The starting design is a helical minibinder of 87 residues, set against a DUF4864 domain-containing protein from Rhodocytophaga. Nothing here is measured in a lab: every structure and every outcome is a computed prediction.

Target sequence: MLIHLSIDQPMPSPDILPQQVVAIQLKALQDNDETNTGISITFNFAAPDNKAYTGPLDKFIQLVKNPVYAPLLNFKKCEVNKIHIEGDEAQQIVIITDQTGKKSAFLFSLSKQQNGPYQNCWMTDSVIRLAYEDKLVKA

Starting binder sequence: SFKILLFELIIFLIKFFKGNEKVKKYFQKIEEKIFKLDESGELSDKIAKKLLIKITMVGNKKMIEKGFDHDEFAKFILKLYEKKLEQ

The binder sits on its third and fourth helices. On the third, M57, V58 and K61 gather around the target's Y53, while I64 rests on the target's L63, N66, V68 and Y69. On the fourth, A74, I77 and L78 cover the target's L130, and Y81 lies across its strand residues Q91, I93 and L107. Each trial alters the best design so far, called the reference, and is compared with it.

What happens when the binder takes K54L, A74Y and L78W together? The trial scores far below the reference. K54 had a salt bridge with the target's D49, and A74 and L78 lay against its L130 and A131. Leucine cannot pair with an acid, and the aromatic rings may crowd that loop, but the variant has no reliable pose in which to check.

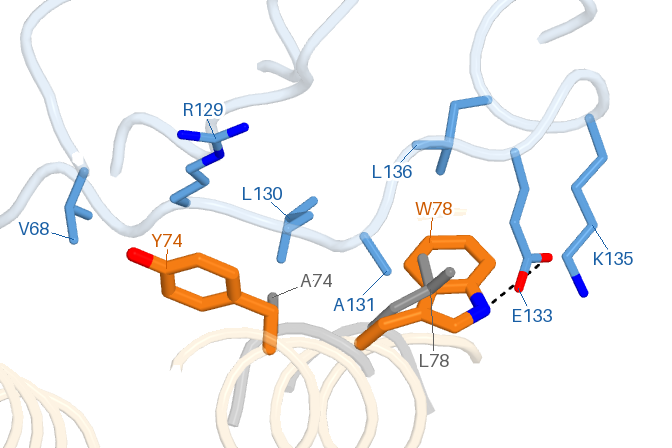
Binder substitutions L78W and A74Y near the target's L130, A131 and L136, with old side chains gray, new ones orange and target residues blue. Only one of the repeated predictions is pictured each time, with dashes for its possible hydrogen bonds; some don't hold up in repeat predictions, and the text doesn't count them.

How do M57Y and L78V fare? They are predicted to destabilize the complex greatly. M57 lay against the target's N50, Y53 and S126, and L78 reached from its L130 to L136. A rigid ring may fit poorly where methionine bends, and valine has less reach, though the placement is too uncertain to show either.

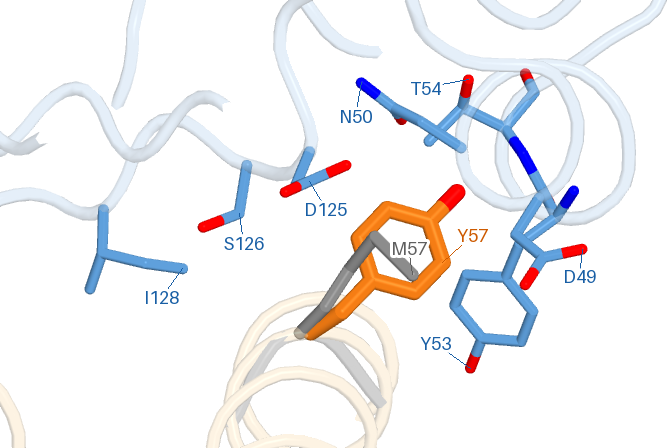
Binder M57Y, laid onto the earlier design's pose, with the target's N50, Y53 and S126.

What about F73H with Y81F? This pair ranks far lower. Binder position 73 loses its faint touch on the target's I128, while F81 keeps the target's I93 and L107 but loses Q91. The missing hydroxyl may matter, or polar histidine may disturb the binder's own packing; these small contact changes hardly explain so large a drop.

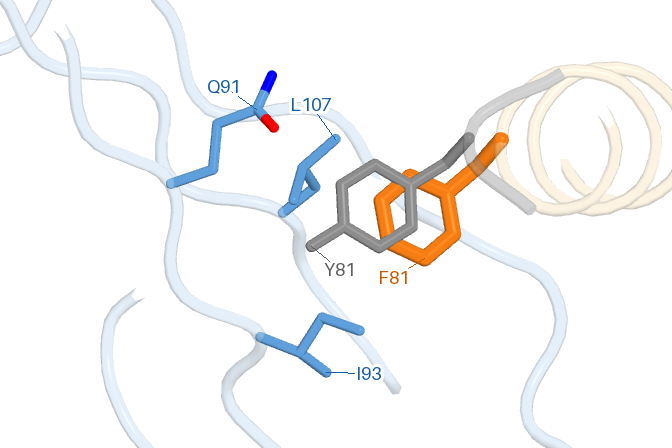
Binder Y81F beside the target's Q91, I93 and L107.

Where do L78M and Y81N leave the design? It scores below the reference. M78 keeps the target's L130 and A131 but lets go of E133 and L136, and N81 retains only the target's L107. The binder's K84 also loses its hydrogen bond to the target's Q91. Thinner coverage of this largely nonpolar surface is a likely cause.

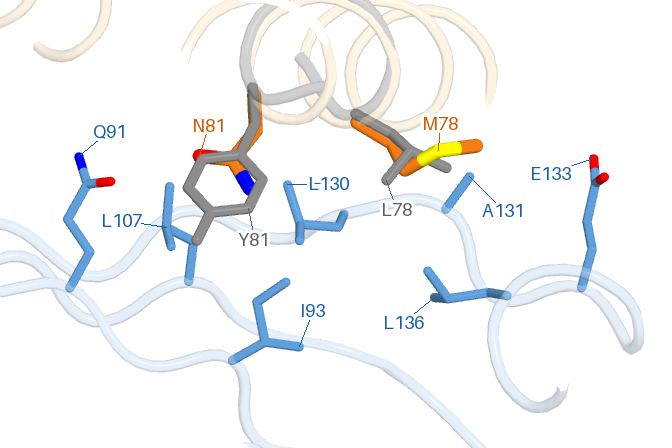
Binder L78M and Y81N with the target's Q91, I93, L107, L130 and L136.

Does the binder tolerate F73L and I77V? The variant ranks far lower. I77 rested on the target's I128 and L130, while F73 only grazed I128. Both replacements are smaller and could leave a hollow over these hydrophobic residues, but no dependable pose emerges to confirm it.

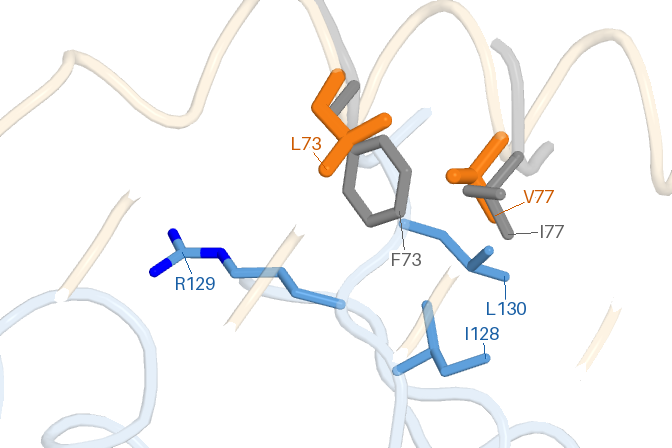
Binder I77V and F73L near the target's I128, R129 and L130.

What comes of M57R, K61Y and L78E? The trial scores about level with the reference, which stays in place. R57 leaves the target's Y53 and S126, lying along D49 and N50 and hydrogen bonding to the backbone of D125. Y61 still touches the target's Y53, without lysine's backbone bond. E78 bonds to the backbone of the target's A131 but sits near the like-charged E133. New polar contacts may offset the lost packing.

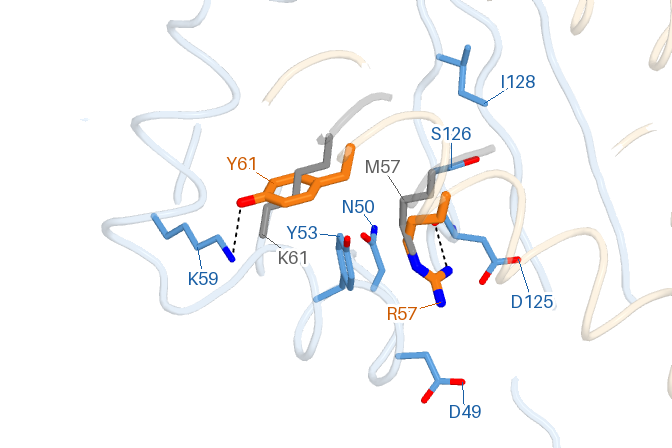
Binder M57R and K61Y with the target's D49, N50, Y53 and D125.

How does the design respond to M57G, V58I and E82K? It ranks lower. K82 trades a salt bridge with the target's K135 for one with E133, removing a like-charge pairing. However, G57 and I58 only brush the target's Y53, which both positions had pressed against. Glycine has no side chain and tends to loosen helices, so the cost may lie there.

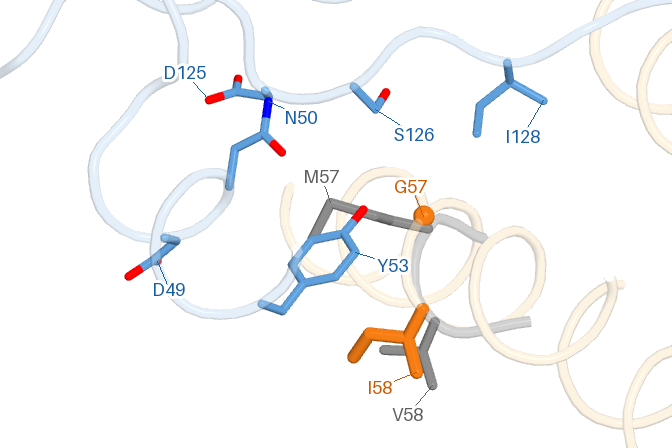
Binder M57G and V58I around the target's N50, Y53 and S126.

What follows from K61N, I64M and A74L? They are predicted to destabilize the complex substantially. The shorter N61 loses hold of the target's Y53, and M64 keeps the target's N66 and V68 but leaves L63 and Y69. L74 preserves its contacts and adds the target's R129, which suggests that the trouble lies more on the third helix.

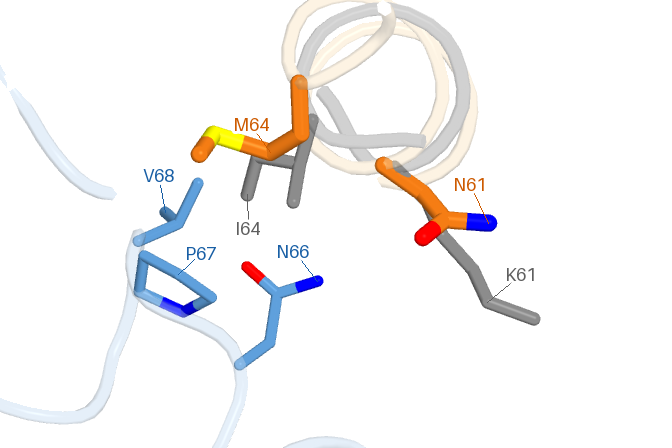
Binder I64M and K61N, with the old binder laid onto the new pose, near the target's N66, P67 and V68.

What do N60R and E82A do? They score below the reference. R60 keeps the hydrogen bond to the target's Y69 and adds one to the backbone of V127. Yet the binder's I64 slips off the target's L63 and Y69, its K61 loses the bond to the target's Y53, and A82 cannot pair with the target's K135. The long arginine may gain contacts at its neighbours' expense.

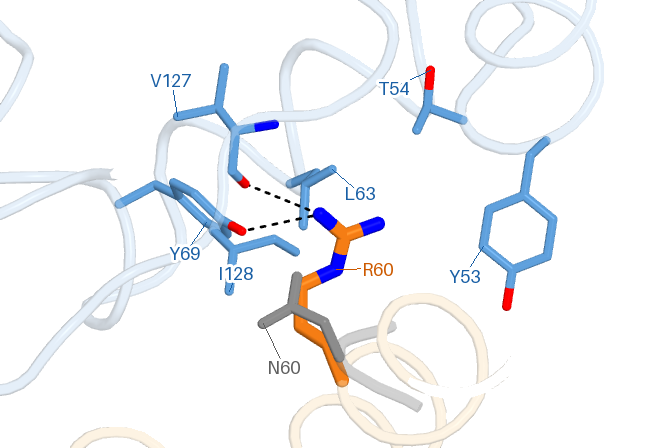
Binder N60R among the target's L63, Y69, V127 and I128.

And K49L with E72K? This pair is predicted to stabilize the complex and becomes the reference. L49 gives up salt bridges to the target's E86 and E89 but still lies against E89, while binder position 72 makes no lasting target contact before or after. Elsewhere, the binder's F2 meets the target's E86, and its L85 meets the target's H84. Exposed salt bridges often contribute little because water competes for the charges, so closer packing may outweigh them.

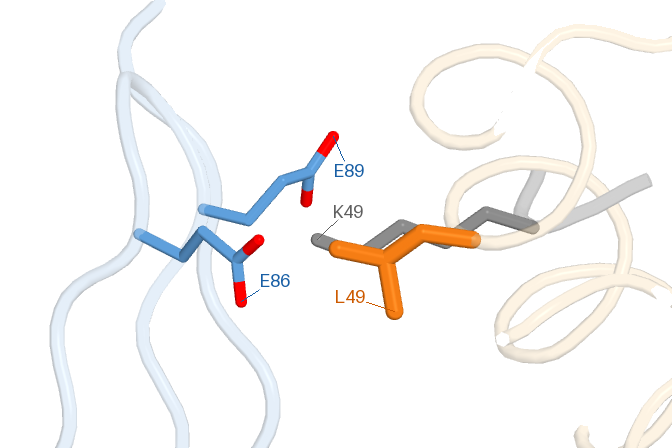
Binder K49L beside the target's E86 and E89.

On this new reference, how do M57G, A74S and Y81H perform? They rank far lower. The original residues covered the target's Y53, its L130 loop and the strands around I93. Making these positions smaller or more polar could weaken all those patches together, although the variant yields no trustworthy arrangement to inspect.

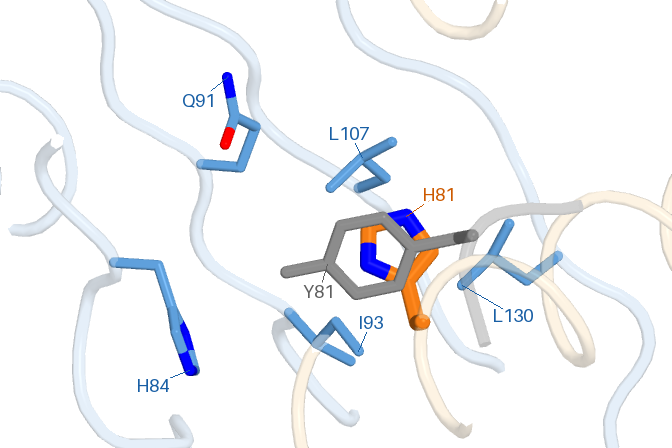
Binder Y81H near the target's Q91, I93 and L107.

What if Y81H comes with V58I instead? The design scores below the reference. I58 sits against the target's Y53, which valine only skims in this reference. H81 keeps the target's I93 and L107 but loses Q91, so the smaller, more polar ring is a plausible liability.

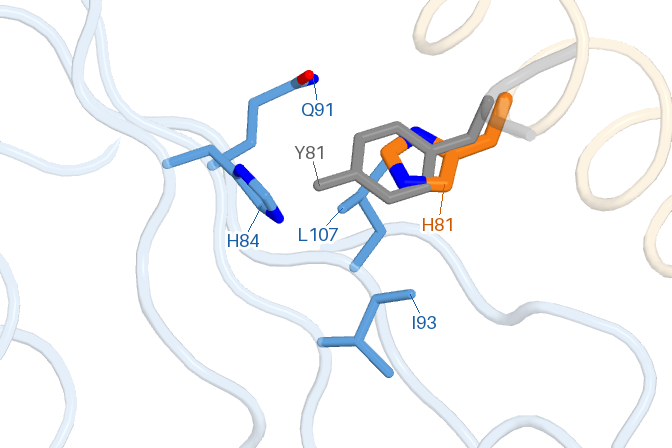
Binder Y81H with the target's H84, Q91, I93 and L107.

What is the effect of K54Q and L85A? They are predicted to destabilize the complex. Q54 drops an already faint contact with the target's D49, and A85 no longer reaches its H84. The binder's F2 and L49 also come away from the target's E86 and E89, suggesting that leucine at 85 helps seat this edge.

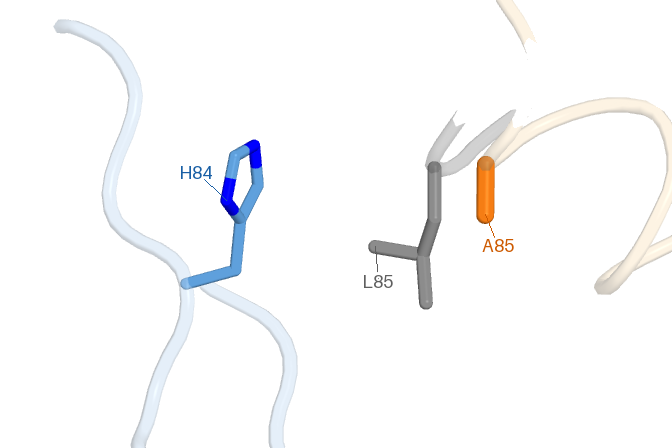
Binder L85A next to the target's H84.

How do V58K and K61Y compare? They score above the reference and are carried forward. K58 lays its long side chain against the target's Y53. Y61 gives up a backbone hydrogen bond to that residue but spreads across the target's Y53, T54 and L63, a patch suited to a broad ring. The earlier Y61, in the trial that came out level, touched only Y53, so its value may depend on its neighbours.

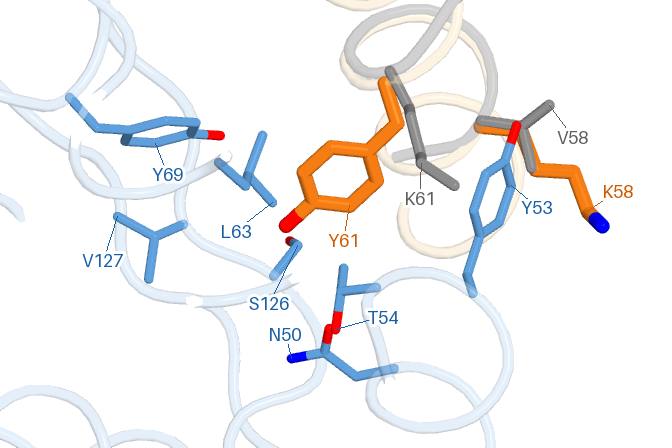
Binder K61Y and V58K with the target's Y53, T54 and L63.

Where do K50R, I53V and Y81H land? They rank lower than the updated reference. R50 loses lysine's salt bridge to the target's E89 despite having the same charge. The binder's V53, like the isoleucine before it, only grazes the strands around the target's S109, and H81 again misses the target's Q91. Either lost contact could contribute.

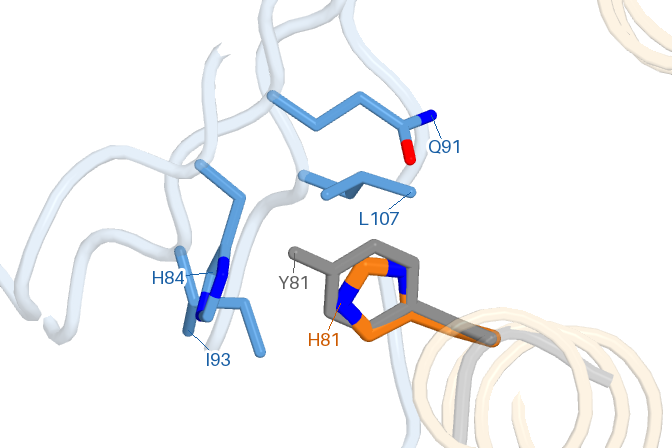
Binder Y81H facing the target's Q91, I93 and L107.

What happens with Y81H and K84W? The pair scores below the reference. This time H81 keeps the target's Q91, I93 and L107, so losing Q91 cannot be a general explanation for histidine's results. The binder's W84 leans on the target's Q91 in place of lysine's hydrogen bond. That lost bond, or histidine's smaller nonpolar surface, may be responsible.

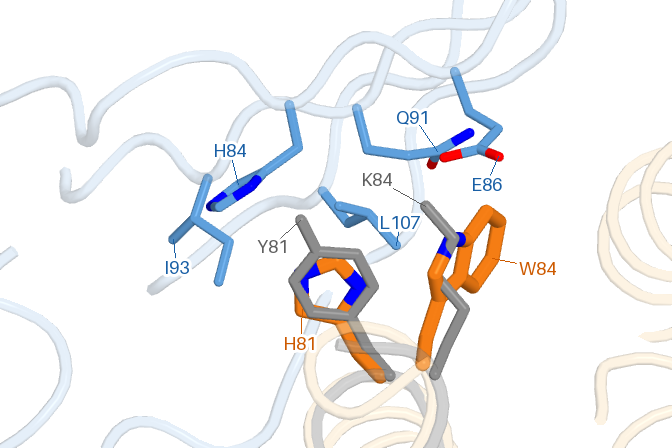
Binder Y81H and K84W near the target's H84, Q91, I93 and L107.

What do D45R, I53V and F76K bring? They are predicted to stabilize the complex and are kept. D45 had no lasting target contact, whereas R45 forms a salt bridge with the target's E86, a sensible match for this acidic edge. The binder's V53 settles against the target's S109, and position 76 stays clear of the target. I53V also appeared in a lower-ranking trial, and none of these substitutions can be credited alone.

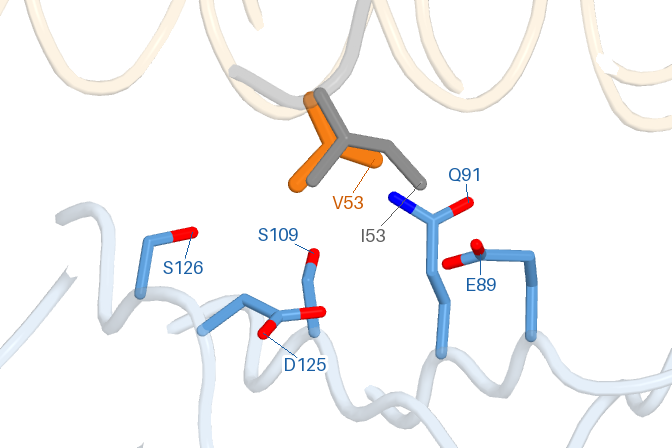
Binder I53V with the target's E89, Q91, S109, D125 and S126.

This design is the best overall and ranks far higher than the start, with a confidently predicted interface. It carries D45R, K49L, I53V, V58K, K61Y, E72K and F76K.

Final binder sequence: SFKILLFELIIFLIKFFKGNEKVKKYFQKIEEKIFKLDESGELSRKIALKLLVKITMKGNYKMIEKGFDHDKFAKKILKLYEKKLEQ

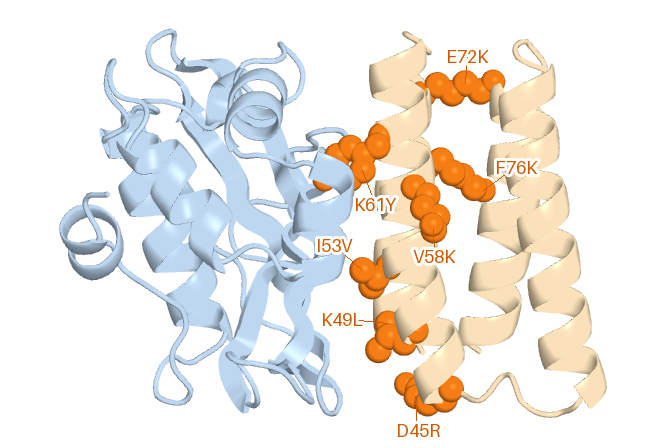
The whole final complex, with the target pale blue, the binder pale orange and side chains that differ from the start as orange spheres.

The predictions favor a binder that covers the target's nonpolar patches and places polar partners around them. Around the target's Y53, L63 and Y69, they favor long or aromatic side chains at binder positions 57, 58 and 61, a compact hydrogen bonder at 60 and isoleucine at 64. Over the target's I128 and L130, the preferred set is small A74 with aliphatic I77 and L78, and over its Q91, I93 and L107, tyrosine at 81. At the rim, the binder's R45 and K50 pair with the target's E86 and E89, with leucine at 49 beside them. The binder's K84 bonds to the target's Q91, and its L85 rests on the target's H84.

The predictions argue against glycine at binder position 57, shrinking 73 and 77 together, placing large rings at both 74 and 78, and replacing Y81, which ranks lower in every combination tried. Because the substitutions always come in groups, each of these preferences remains an inference.